The target is a bacteriophage protein from Burkholderiaceae, and the sequence shown may be only one domain of it. The binder is a 70-residue minibinder built around two helices. Structures and binding effects alike are computed here, not measured, so whether any of these designs really binds is unknown.

Target sequence: MAVDFVARKGLIKLDGMFDADFWAKRPNNVADVIGNPDCPRIDDGLEIGAAYEFEEEKTFTVCRKEGDFYKFMEQLAEMVGYHWRMAGADGTGPFRELFRHPGQFGTIGPVTSAKLAADFSAWDEYAQEIEKRGFYAWFTSMRKMFEYAMNDGGVWHQYD

Starting binder sequence: SLEIQYEDRIKNFQSQVASYKIKLNKHLTENAGKMSEEEAEKLIAVFNEKIKEVKDKIAATEAKLAAVQQ

Backbone model:
């Protein structure tokens, strides 16, 4: 299965009542916010259960296979000295929001996107030294994704 | 491993169900005095259909998880 992310920017919360036809046949420029109970901060800047109109979106392909994405997450965690999926690693350290359930995030809000973009920037020189096939390209793709979303956007995991 | 991948998918689907329920309740409470009974019933039906679709995905993924745990 392919693993893609969709980053969206220019999010504006939709207020007021929406009729049933709207919710059944929603416009293409509306996104729902999905929570992550294992990382309650991940959606910071957005409201769970709210719908947002967005100005633009861009698909970021980090890995073409879900197994490769999990390998990338393990490599990223190893770089920062973290054994991914362990309890107690959910602090504010680098990339922590990605490590608990790396393939199945809730919506990553603009506040968390900005934090992650800063993490990717801070560790860029270390990532360049990793001699594992494809690692730095995937690292760069994720950095660009969070930079795209960090001011007024969000990131969604798109299932195939 | 496939087990981890299926477990993560189930958690994400459960979060989607919870988010739909939050959204439905928000609309019903915020518009309680402004919707006819018929309008409310139509909205509930749309959200229940969306919730059922995700719950079907949960059940399907749980079956796949059980199969790889054998």
């Amino acid at each position: 299965m392919a693993v893609d992310f969709v980053a969206r920017k220019g999010l504006i919360k939709l207020d007021g009542m929406f009729d049933a036809d709207f919710w059944a046949k929603r416009p293409n420029n509306v996104a729902d916010v999905i929570g992550n109970p294992d990382c309650p901060r991940i959606d910071d800047g957005l409201e769970i259960g709210a719908a947002y109109e967005f100005e633009e979106e861009k698909t970021f392909t980090v890995c073409r296979k879900e197994g490769d994405f999990y390998k990338f997450m393990e490599q990223l965690a190893e770089m920062v000295g973290y054994h991914w999926r362990m309890a107690g690693a959910d602090g504010t350290g680098p990339f922590r929001e990605l490590f608990r359930h790396p393939g199945q995030f809730g919506t990553i809000g603009p506040v968390t996107s900005a934090k992650l973009a800063a993490d990717f920037s801070a560790w860029d020189e270390y990532a360049q030294e990793i001699e594992k096939r494809g690692f730095y390209a995937w690292f760069t793709s994720m950095r660009k994704m969070f930079e795209y979303a960090m001011n007024d956007g969000g990131v969604w995991h798109q299932y195939d | 491993s496939l087990e981890i991948q299926y477990e993560d998918r189930i958690k994400n689907f459960q979060s989607q169900v919870a988010s739909y329920k939050i959204k439905l309740n928000k609309h019903l409470t915020e518009n309680a005095g402004k919707m006819s009974e018929e309008e409310a019933e139509k909205l509930i039906a749309v959200f229940n259909e969306k919730i059922k679709e995700v719950k079907d995905k949960i059940a399907a993924t749980e079956a796949k998880l059980a199969a790889v745990q054998q």

The target site has three parts. At one end lie E66 and Y70 on a helix, with R85 nearby. In the middle are two loops, G35 to D38 and H101 to G106. At the other end, W23 and F18 offer an aromatic surface beside small alanines, with D32 and E47 adding negative charge. Binder helix 1 runs along the whole site, while helix 2 adds L43, V46, F47 and K50 around W23. Each step below changes the best design so far and is compared with it.

**Step 1: positions 9 and 16**

The mutations are R9 to V and Q16 to H, both on helix 1. In the starting design, R9 forms a salt bridge with the target's E66, and Q16 rests against I34. The double mutant is expected to be a much weaker binder, so the starting design stands. The model finds no reliable placement for it, leaving no new contacts to read. Valine carries no charge to pair with E66, which may contribute, but the two changes cannot be separated.

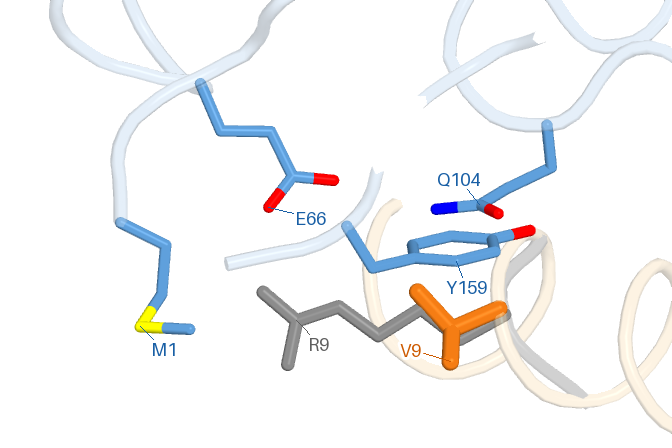
R9 to V at position 9, with the old side chain in gray, the new one in orange and target residues M1, E66, Q104 and Y159 in blue, the variant laid onto the earlier design's pose. Throughout, dashed lines are the polar contacts of just the one model drawn; some don't hold up in repeat predictions, and the text doesn't count them.

**Step 2: positions 8, 22 and 46**

Here D8 becomes R, I22 becomes A and V46 becomes E. D8, near the start of helix 1, hydrogen-bonds to Y70, pairs with R85 and touches Q104. I22 only grazes I48 and G49, while V46 on helix 2 sits against A20, W23 and A24. Predicted binding is far weaker, and the mutations are dropped. Again no dependable pose emerges. A likely factor is charge: arginine at position 8 would face the target's own R85, though the other two changes may matter as well.

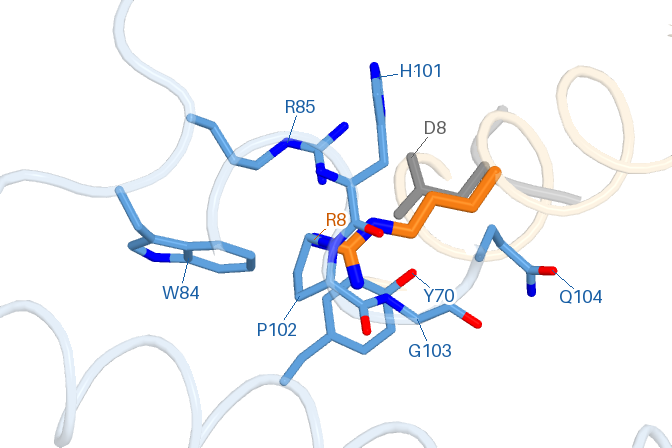
D8 to R at position 8, near target residues Y70, R85, H101 and Q104, the variant laid onto the earlier design's pose.

**Step 3: positions 8, 19 and 26**

Three helix 1 mutations come together: D8 to N, S19 to Y and K26 to P. D8 has the contacts just described. The S19 side chain hydrogen-bonds to the backbone of G35, and K26 forms a salt bridge with E47 despite having K13 close by. By the model, this variant is much less likely to bind, and it is not kept. Its pose is unresolved. Proline tends to break a helix, so K26 to P is a plausible culprit, but the test does not isolate it.

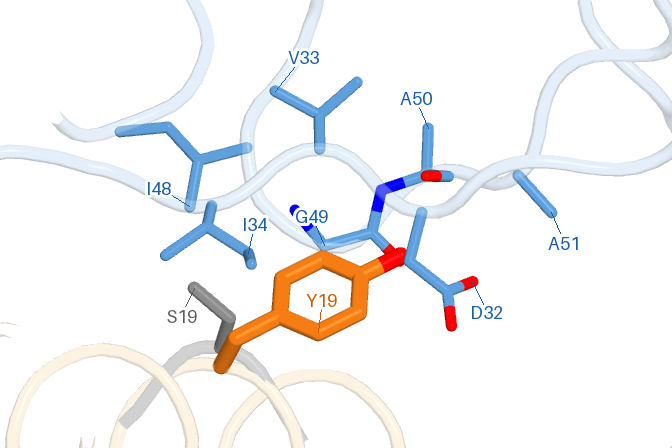
S19 to Y at position 19, near target residues I34, I48, G49 and A50, the variant laid onto the earlier design's pose.

**Step 4: position 15**

A single mutation, S15 to W, falls in the middle of helix 1. The serine side chain hydrogen-bonds to the backbone of G35. Predicted affinity rises, and W15 joins the best design so far. The tryptophan gives up that hydrogen bond but lies against N36, P37, H101 and F105. Its large aromatic surface probably makes fuller use of the two loops than a small serine can.

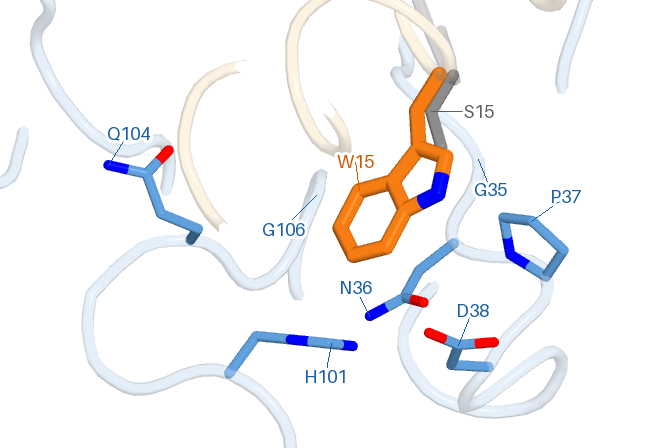
S15 to W at position 15, near target residues N36, P37, H101 and Q104.

**Step 5: positions 5, 39 and 50**

Q5 becomes S, E39 becomes F and K50 becomes W. Q5, near the start of helix 1, touches E66 and Y70. On helix 2, E39 is only marginally near F18, and the K50 side chain hydrogen-bonds to the backbone of W23. The triple mutant is expected to be a far weaker binder, and the previous design is retained. With no trustworthy pose, the contacts cannot say why. Tryptophan lacks lysine's charged amine, which may hurt at position 50, but blame cannot be assigned.

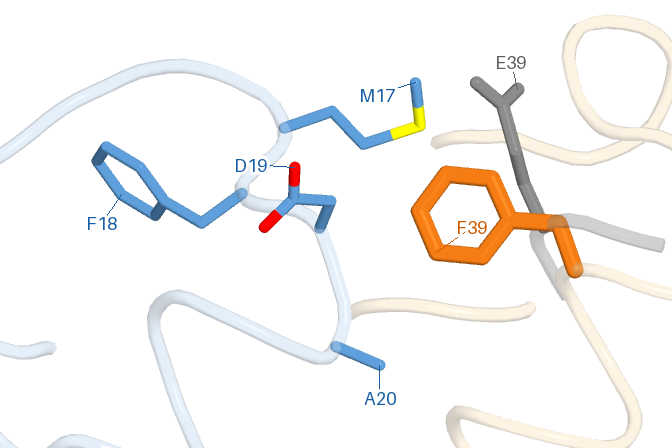
E39 to F at position 39, near target residues M17, F18, D19 and A20.

**Step 6: position 8**

D8 to S is tested alone. In the current design D8 pairs with R85, hydrogen-bonds to Y70 and H101, and also touches Q104. Predicted binding is weaker, so D8 stays. The serine keeps only the Q104 contact, and W15 loses its touch on H101. The simplest inference is that an uncharged, shorter side chain cannot replace the aspartate's salt bridge.

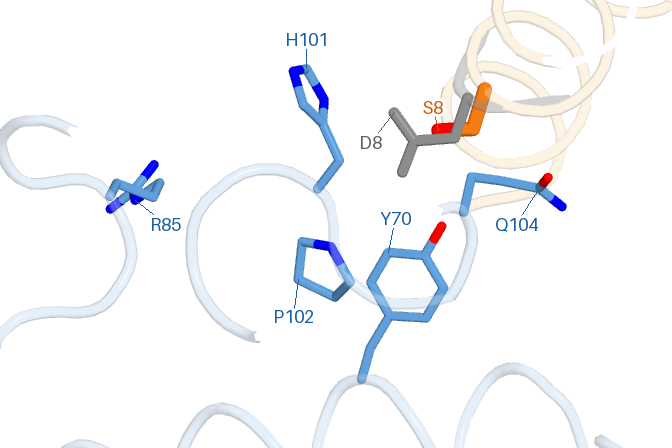
D8 to S at position 8, near target residues Y70, R85, H101 and Q104.

**Step 7: position 12**

N12 to Q lengthens a polar side chain on helix 1. The asparagine touches Q104 and Y159 and hydrogen-bonds to Y159. Predicted affinity is essentially unchanged, and N12 is retained. The glutamine side chain still touches both residues, but now hydrogen-bonds to the backbone of G106, while W15 loses contact with F105. One polar interaction seems to stand in for another.

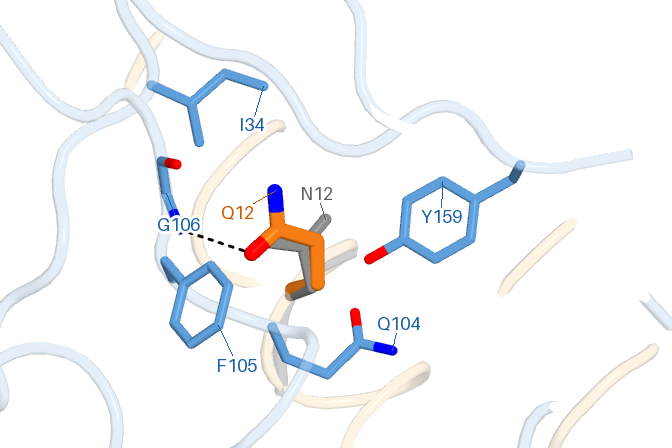
N12 to Q at position 12, near target residues Q104, G106 and Y159.

**Step 8: positions 18, 23 and 53**

The mutations are A18 to D, K23 to Q and E53 to K. K23, on helix 1, pairs with D32 and lies against W23 and G49. A18 and E53 have no lasting contact with the target. The variant is more likely to bind, by the model, and all three mutations are carried forward. Q23 keeps a hydrogen bond to D32 and its contact with G49, but loses the salt bridge and W23. D18 and K53 still touch nothing steadily. The contacts do not explain the gain, nor show which mutation brings it.

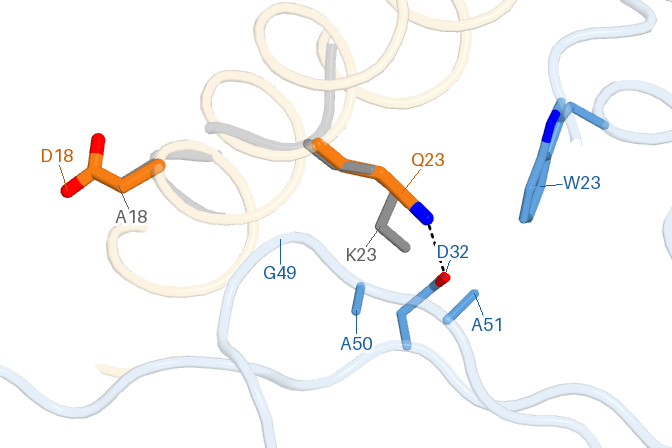
K23 to Q and A18 to D, near target residues W23, D32, G49 and A50.

**Step 9: positions 27 and 46**

Two phenylalanines are introduced, H27 to F on helix 1 and V46 to F on helix 2. The H27 side chain hydrogen-bonds to the backbone of M17 and touches W23; V46 nestles against A20, W23 and A24. Predicted affinity falls sharply, and neither mutation is kept. F27 still meets W23, but F46 contacts only A24 and R26, and K50 loses its hydrogen bond to W23's backbone. Phenylalanine may be too bulky for valine's place, although this pair cannot prove it.

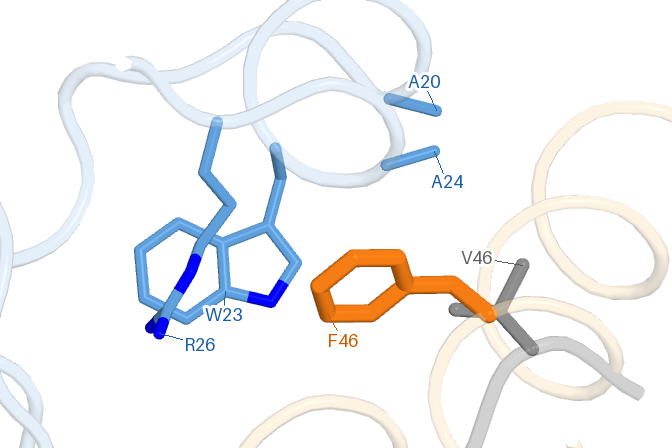
V46 to F at position 46, near target residues A20, W23, A24 and R26.

**Step 10: positions 15, 31 and 43**

W15 becomes F, N31 becomes I and L43 becomes Y. W15 spans N36, P37, D38, H101 and F105. N31, late in helix 1, touches F18, and L43 on helix 2 touches F18 and W23. The variant is expected to be a weaker binder, so the best design so far is unchanged. F15 no longer reaches D38 or H101, and I31 moves to M17. Y43 gains a hydrogen bond to F18's backbone and contacts with D19 and A20. The smaller ring at position 15 may account for some of the loss, but three changes are mixed here.

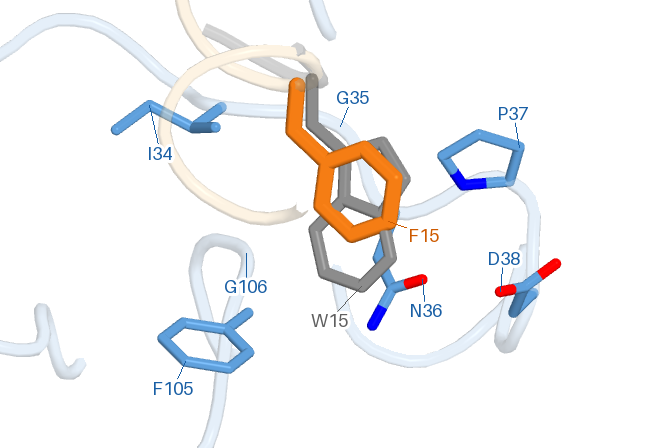
W15 to F at position 15, near target residues N36, P37, D38 and F105.

**Step 11: position 5**

Q5 to F is tried alone, replacing a polar side chain that touches E66 and Y70. Predicted binding is about the same, and Q5 stays. The phenylalanine keeps both contacts and adds M1, but R9 loses its salt bridge with E66 and W15 its contact with F105. The added nonpolar contact may simply offset what is lost nearby.

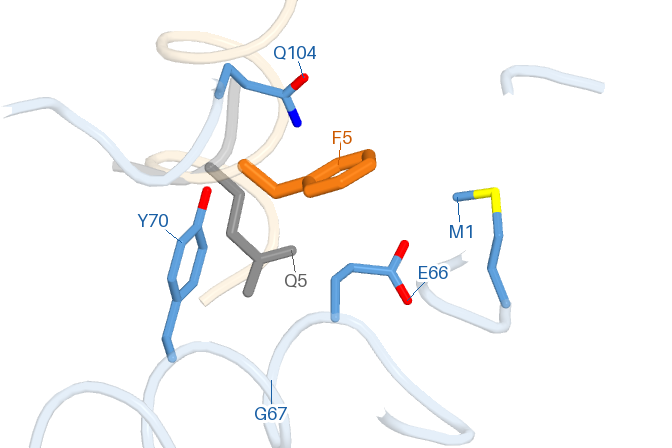
Q5 to F at position 5, near target residues M1, E66 and Y70.

**Step 12: position 47**

F47 to Y adds one hydroxyl group to a helix 2 ring that rests on W23. By the model, the mutant is much less likely to bind, and F47 is retained. Yet Y47 still touches W23, and N12 even regains Y159. The listed contacts do not explain so large a drop; a polar hydroxyl in a mainly nonpolar setting is one possible cause.

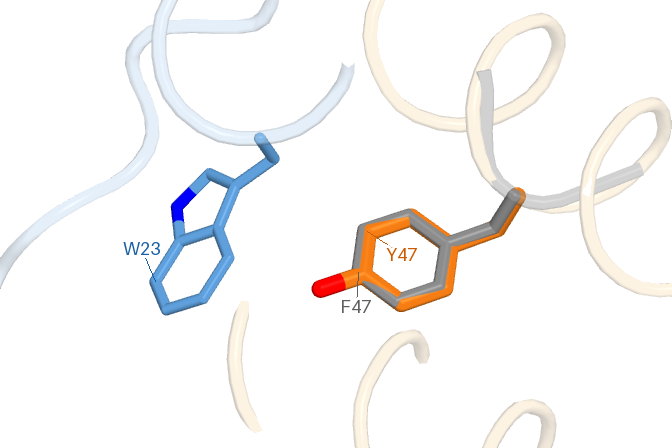
F47 to Y at position 47, near target residue W23.

**Step 13: position 27**

H27 to Q is tested alone. The histidine touches W23, and its side chain hydrogen-bonds to the backbone of M17. Predicted affinity barely moves, and H27 remains. Q27 keeps W23 but loses the hydrogen bond. Q23 gains W23, while N31, M35 and L43 all lose F18. The histidine's hydrogen bond therefore appears to be worth little overall.

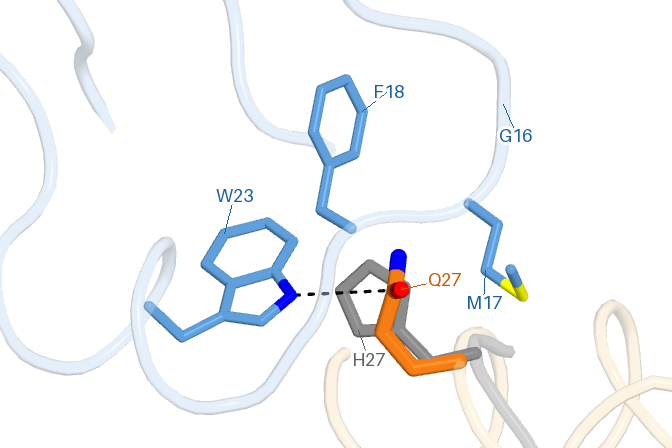
H27 to Q at position 27, near target residues M17, F18 and W23.

**Step 14: position 13**

F13 to Q replaces an aromatic side chain on helix 1 whose only listed contact is Y159. The prediction shows no clear change, and F13 is kept. Q13 has no lasting contact with the target, which suggests that the aromatic contact with Y159 adds little.

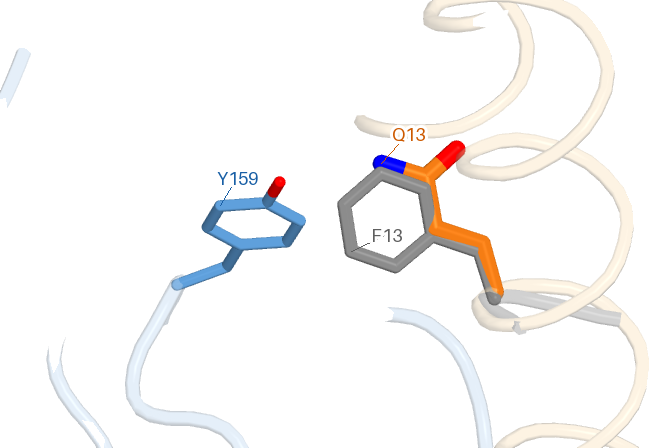
F13 to Q at position 13, near target residue Y159.

**Step 15: positions 26, 34 and 42**

The mutations are K26 to S, K34 to E and K42 to L. K26 pairs with E47 and touches G49, K34 at the end of helix 1 touches F18, and K42 on helix 2 comes only loosely near A20. Predicted binding is far weaker, and all three lysines stay. No reliable pose is available. Serine cannot supply the positive charge that faces E47, a plausible part of the loss.

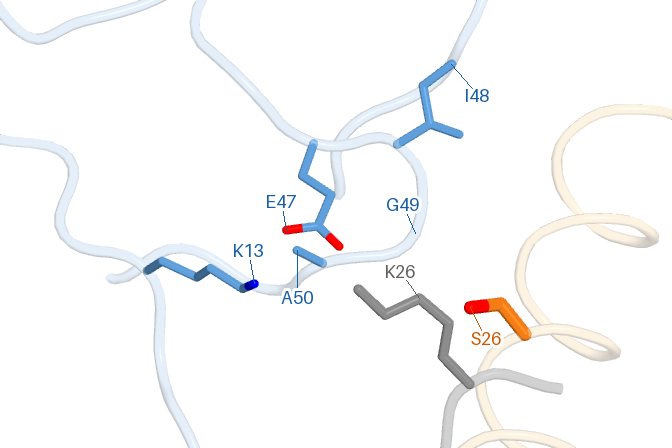
K26 to S at position 26, near target residues K13, E47 and G49.

**Step 16: positions 20 and 27**

Y20 and H27, both on helix 1, become L. Y20 makes at most a glancing contact with D32; H27 has the W23 contact and hydrogen bond described before. The double mutant is expected to be a stronger binder, and both leucines enter the best design so far. L27 keeps W23 without the hydrogen bond, L20 has no steady contact, and I22 loses G49. A nonpolar side chain may suit W23, but the gain cannot be assigned to either leucine.

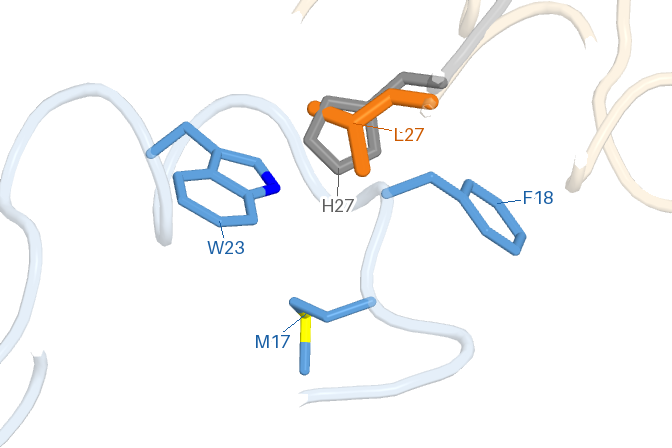
H27 to L at position 27, near target residues M17, F18 and W23.

**Step 17: positions 5 and 34**

Q5 to F returns, now with K34 to R. Q5 touches E66 and Y70, and K34 touches F18. Predicted affinity stays level, and the pair is not adopted. F5 contacts M1 and E66 but not Y70, R34 keeps F18, and R9 again loses its salt bridge. Arginine preserves lysine's positive charge, which may be why the swap is tolerated.

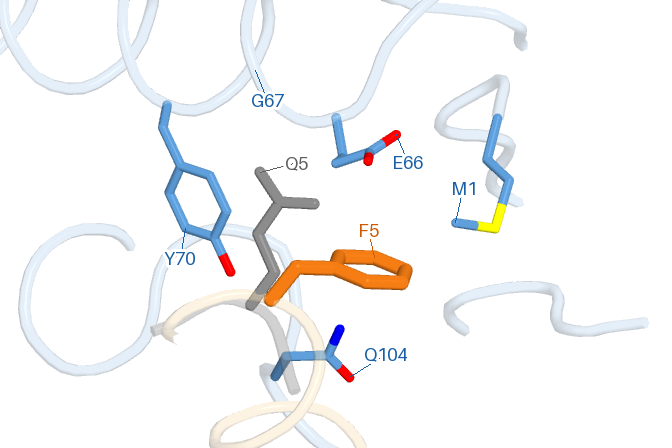
Q5 to F at position 5, near target residues M1, E66 and Y70.

**Step 18: positions 9, 31 and 47**

R9 becomes K, N31 becomes Y and F47 becomes E. R9 pairs with E66 and touches M1, N31 touches F18, and F47 rests on W23. Predicted affinity falls steeply, and the mutations are discarded. The pose is again unsettled. Trading an aromatic ring for a negative charge beside W23 is a likely contributor, though not an isolated one.

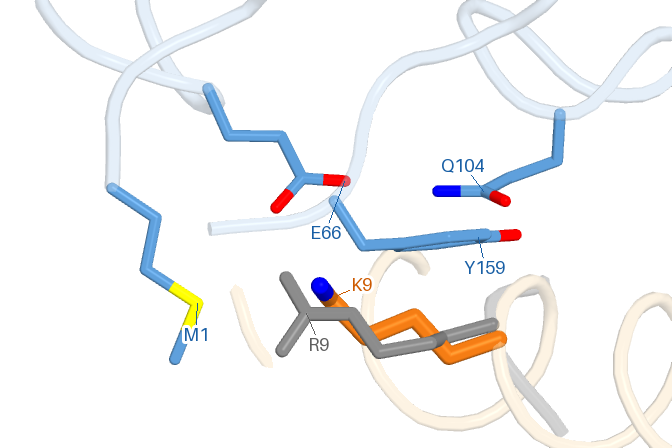
R9 to K at position 9, near target residues M1, E66 and Y159, the variant laid onto the earlier design's pose.

**Step 19: positions 39 and 50**

On helix 2, E39 becomes K and K50 becomes F. E39 is only loosely near F18; K50 touches W23, and its side chain hydrogen-bonds to W23's backbone. The variant is less likely to bind, by the model, and is set aside. K39 remains peripheral, while F50 still touches W23 but cannot make the hydrogen bond. That loss may explain the result, with some doubt because E39 changed too.

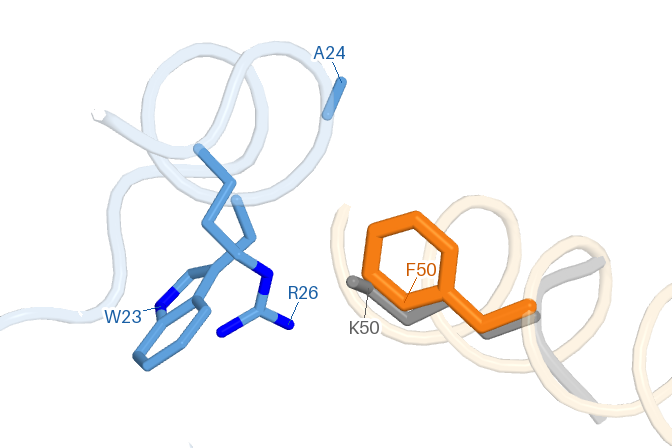
K50 to F at position 50, near target residues W23, A24 and R26.

**The best design overall**

The best design is the one from step 16, carrying S15 to W, A18 to D, Y20 to L, K23 to Q, H27 to L and E53 to K. Its predicted binding is much stronger than the starting design's.

Final binder sequence: SLEIQYEDRIKNFQWQVDSLKIQLNKLLTENAGKMSEEEAEKLIAVFNEKIKKVKDKIAATEAKLAAVQQ

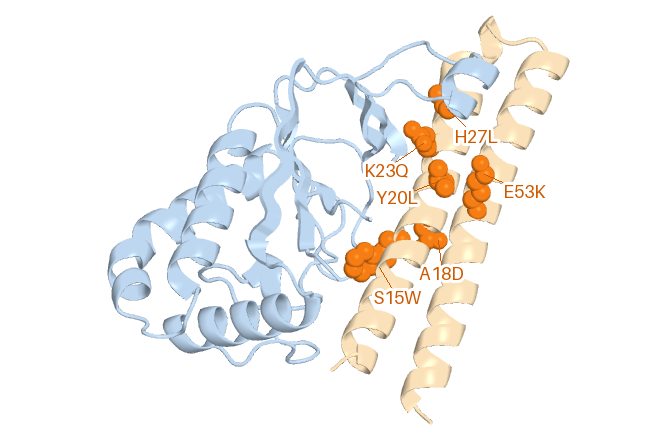
The whole final complex, with the target in pale blue, the binder in pale orange and the side chains that differ from the start as orange spheres.

**What this target wants from a binder**

The predictions favor an acid at position 8, facing R85, Y70 and H101; serine alone is weaker there. They also favor a broad aromatic side chain at position 15, where tryptophan improves on serine by covering the loops around P37 and H101. Phenylalanine looks less suitable, but was tested only alongside other changes.

Around W23, the clearest preference is for phenylalanine at 47, since even tyrosine is predicted to be much worse. Valine at 46 and lysine at 50 look worth keeping, though every change there came with others. Position 27 is more forgiving: glutamine matches histidine, and leucine appears in the best design. Glutamine also serves at 23, beside D32.

A positive charge at 26, opposite E47, is sensible but not proven on its own. The salt bridge between R9 and E66 is less clear-cut, because it disappears when Q5 becomes F with little predicted cost. Positions 5, 12 and 13 each tolerate the single swap tried. What to avoid, then, is losing the acid at 8 or adding polarity at 47, and, more tentatively, placing proline within helix 1 or extra bulk at 46.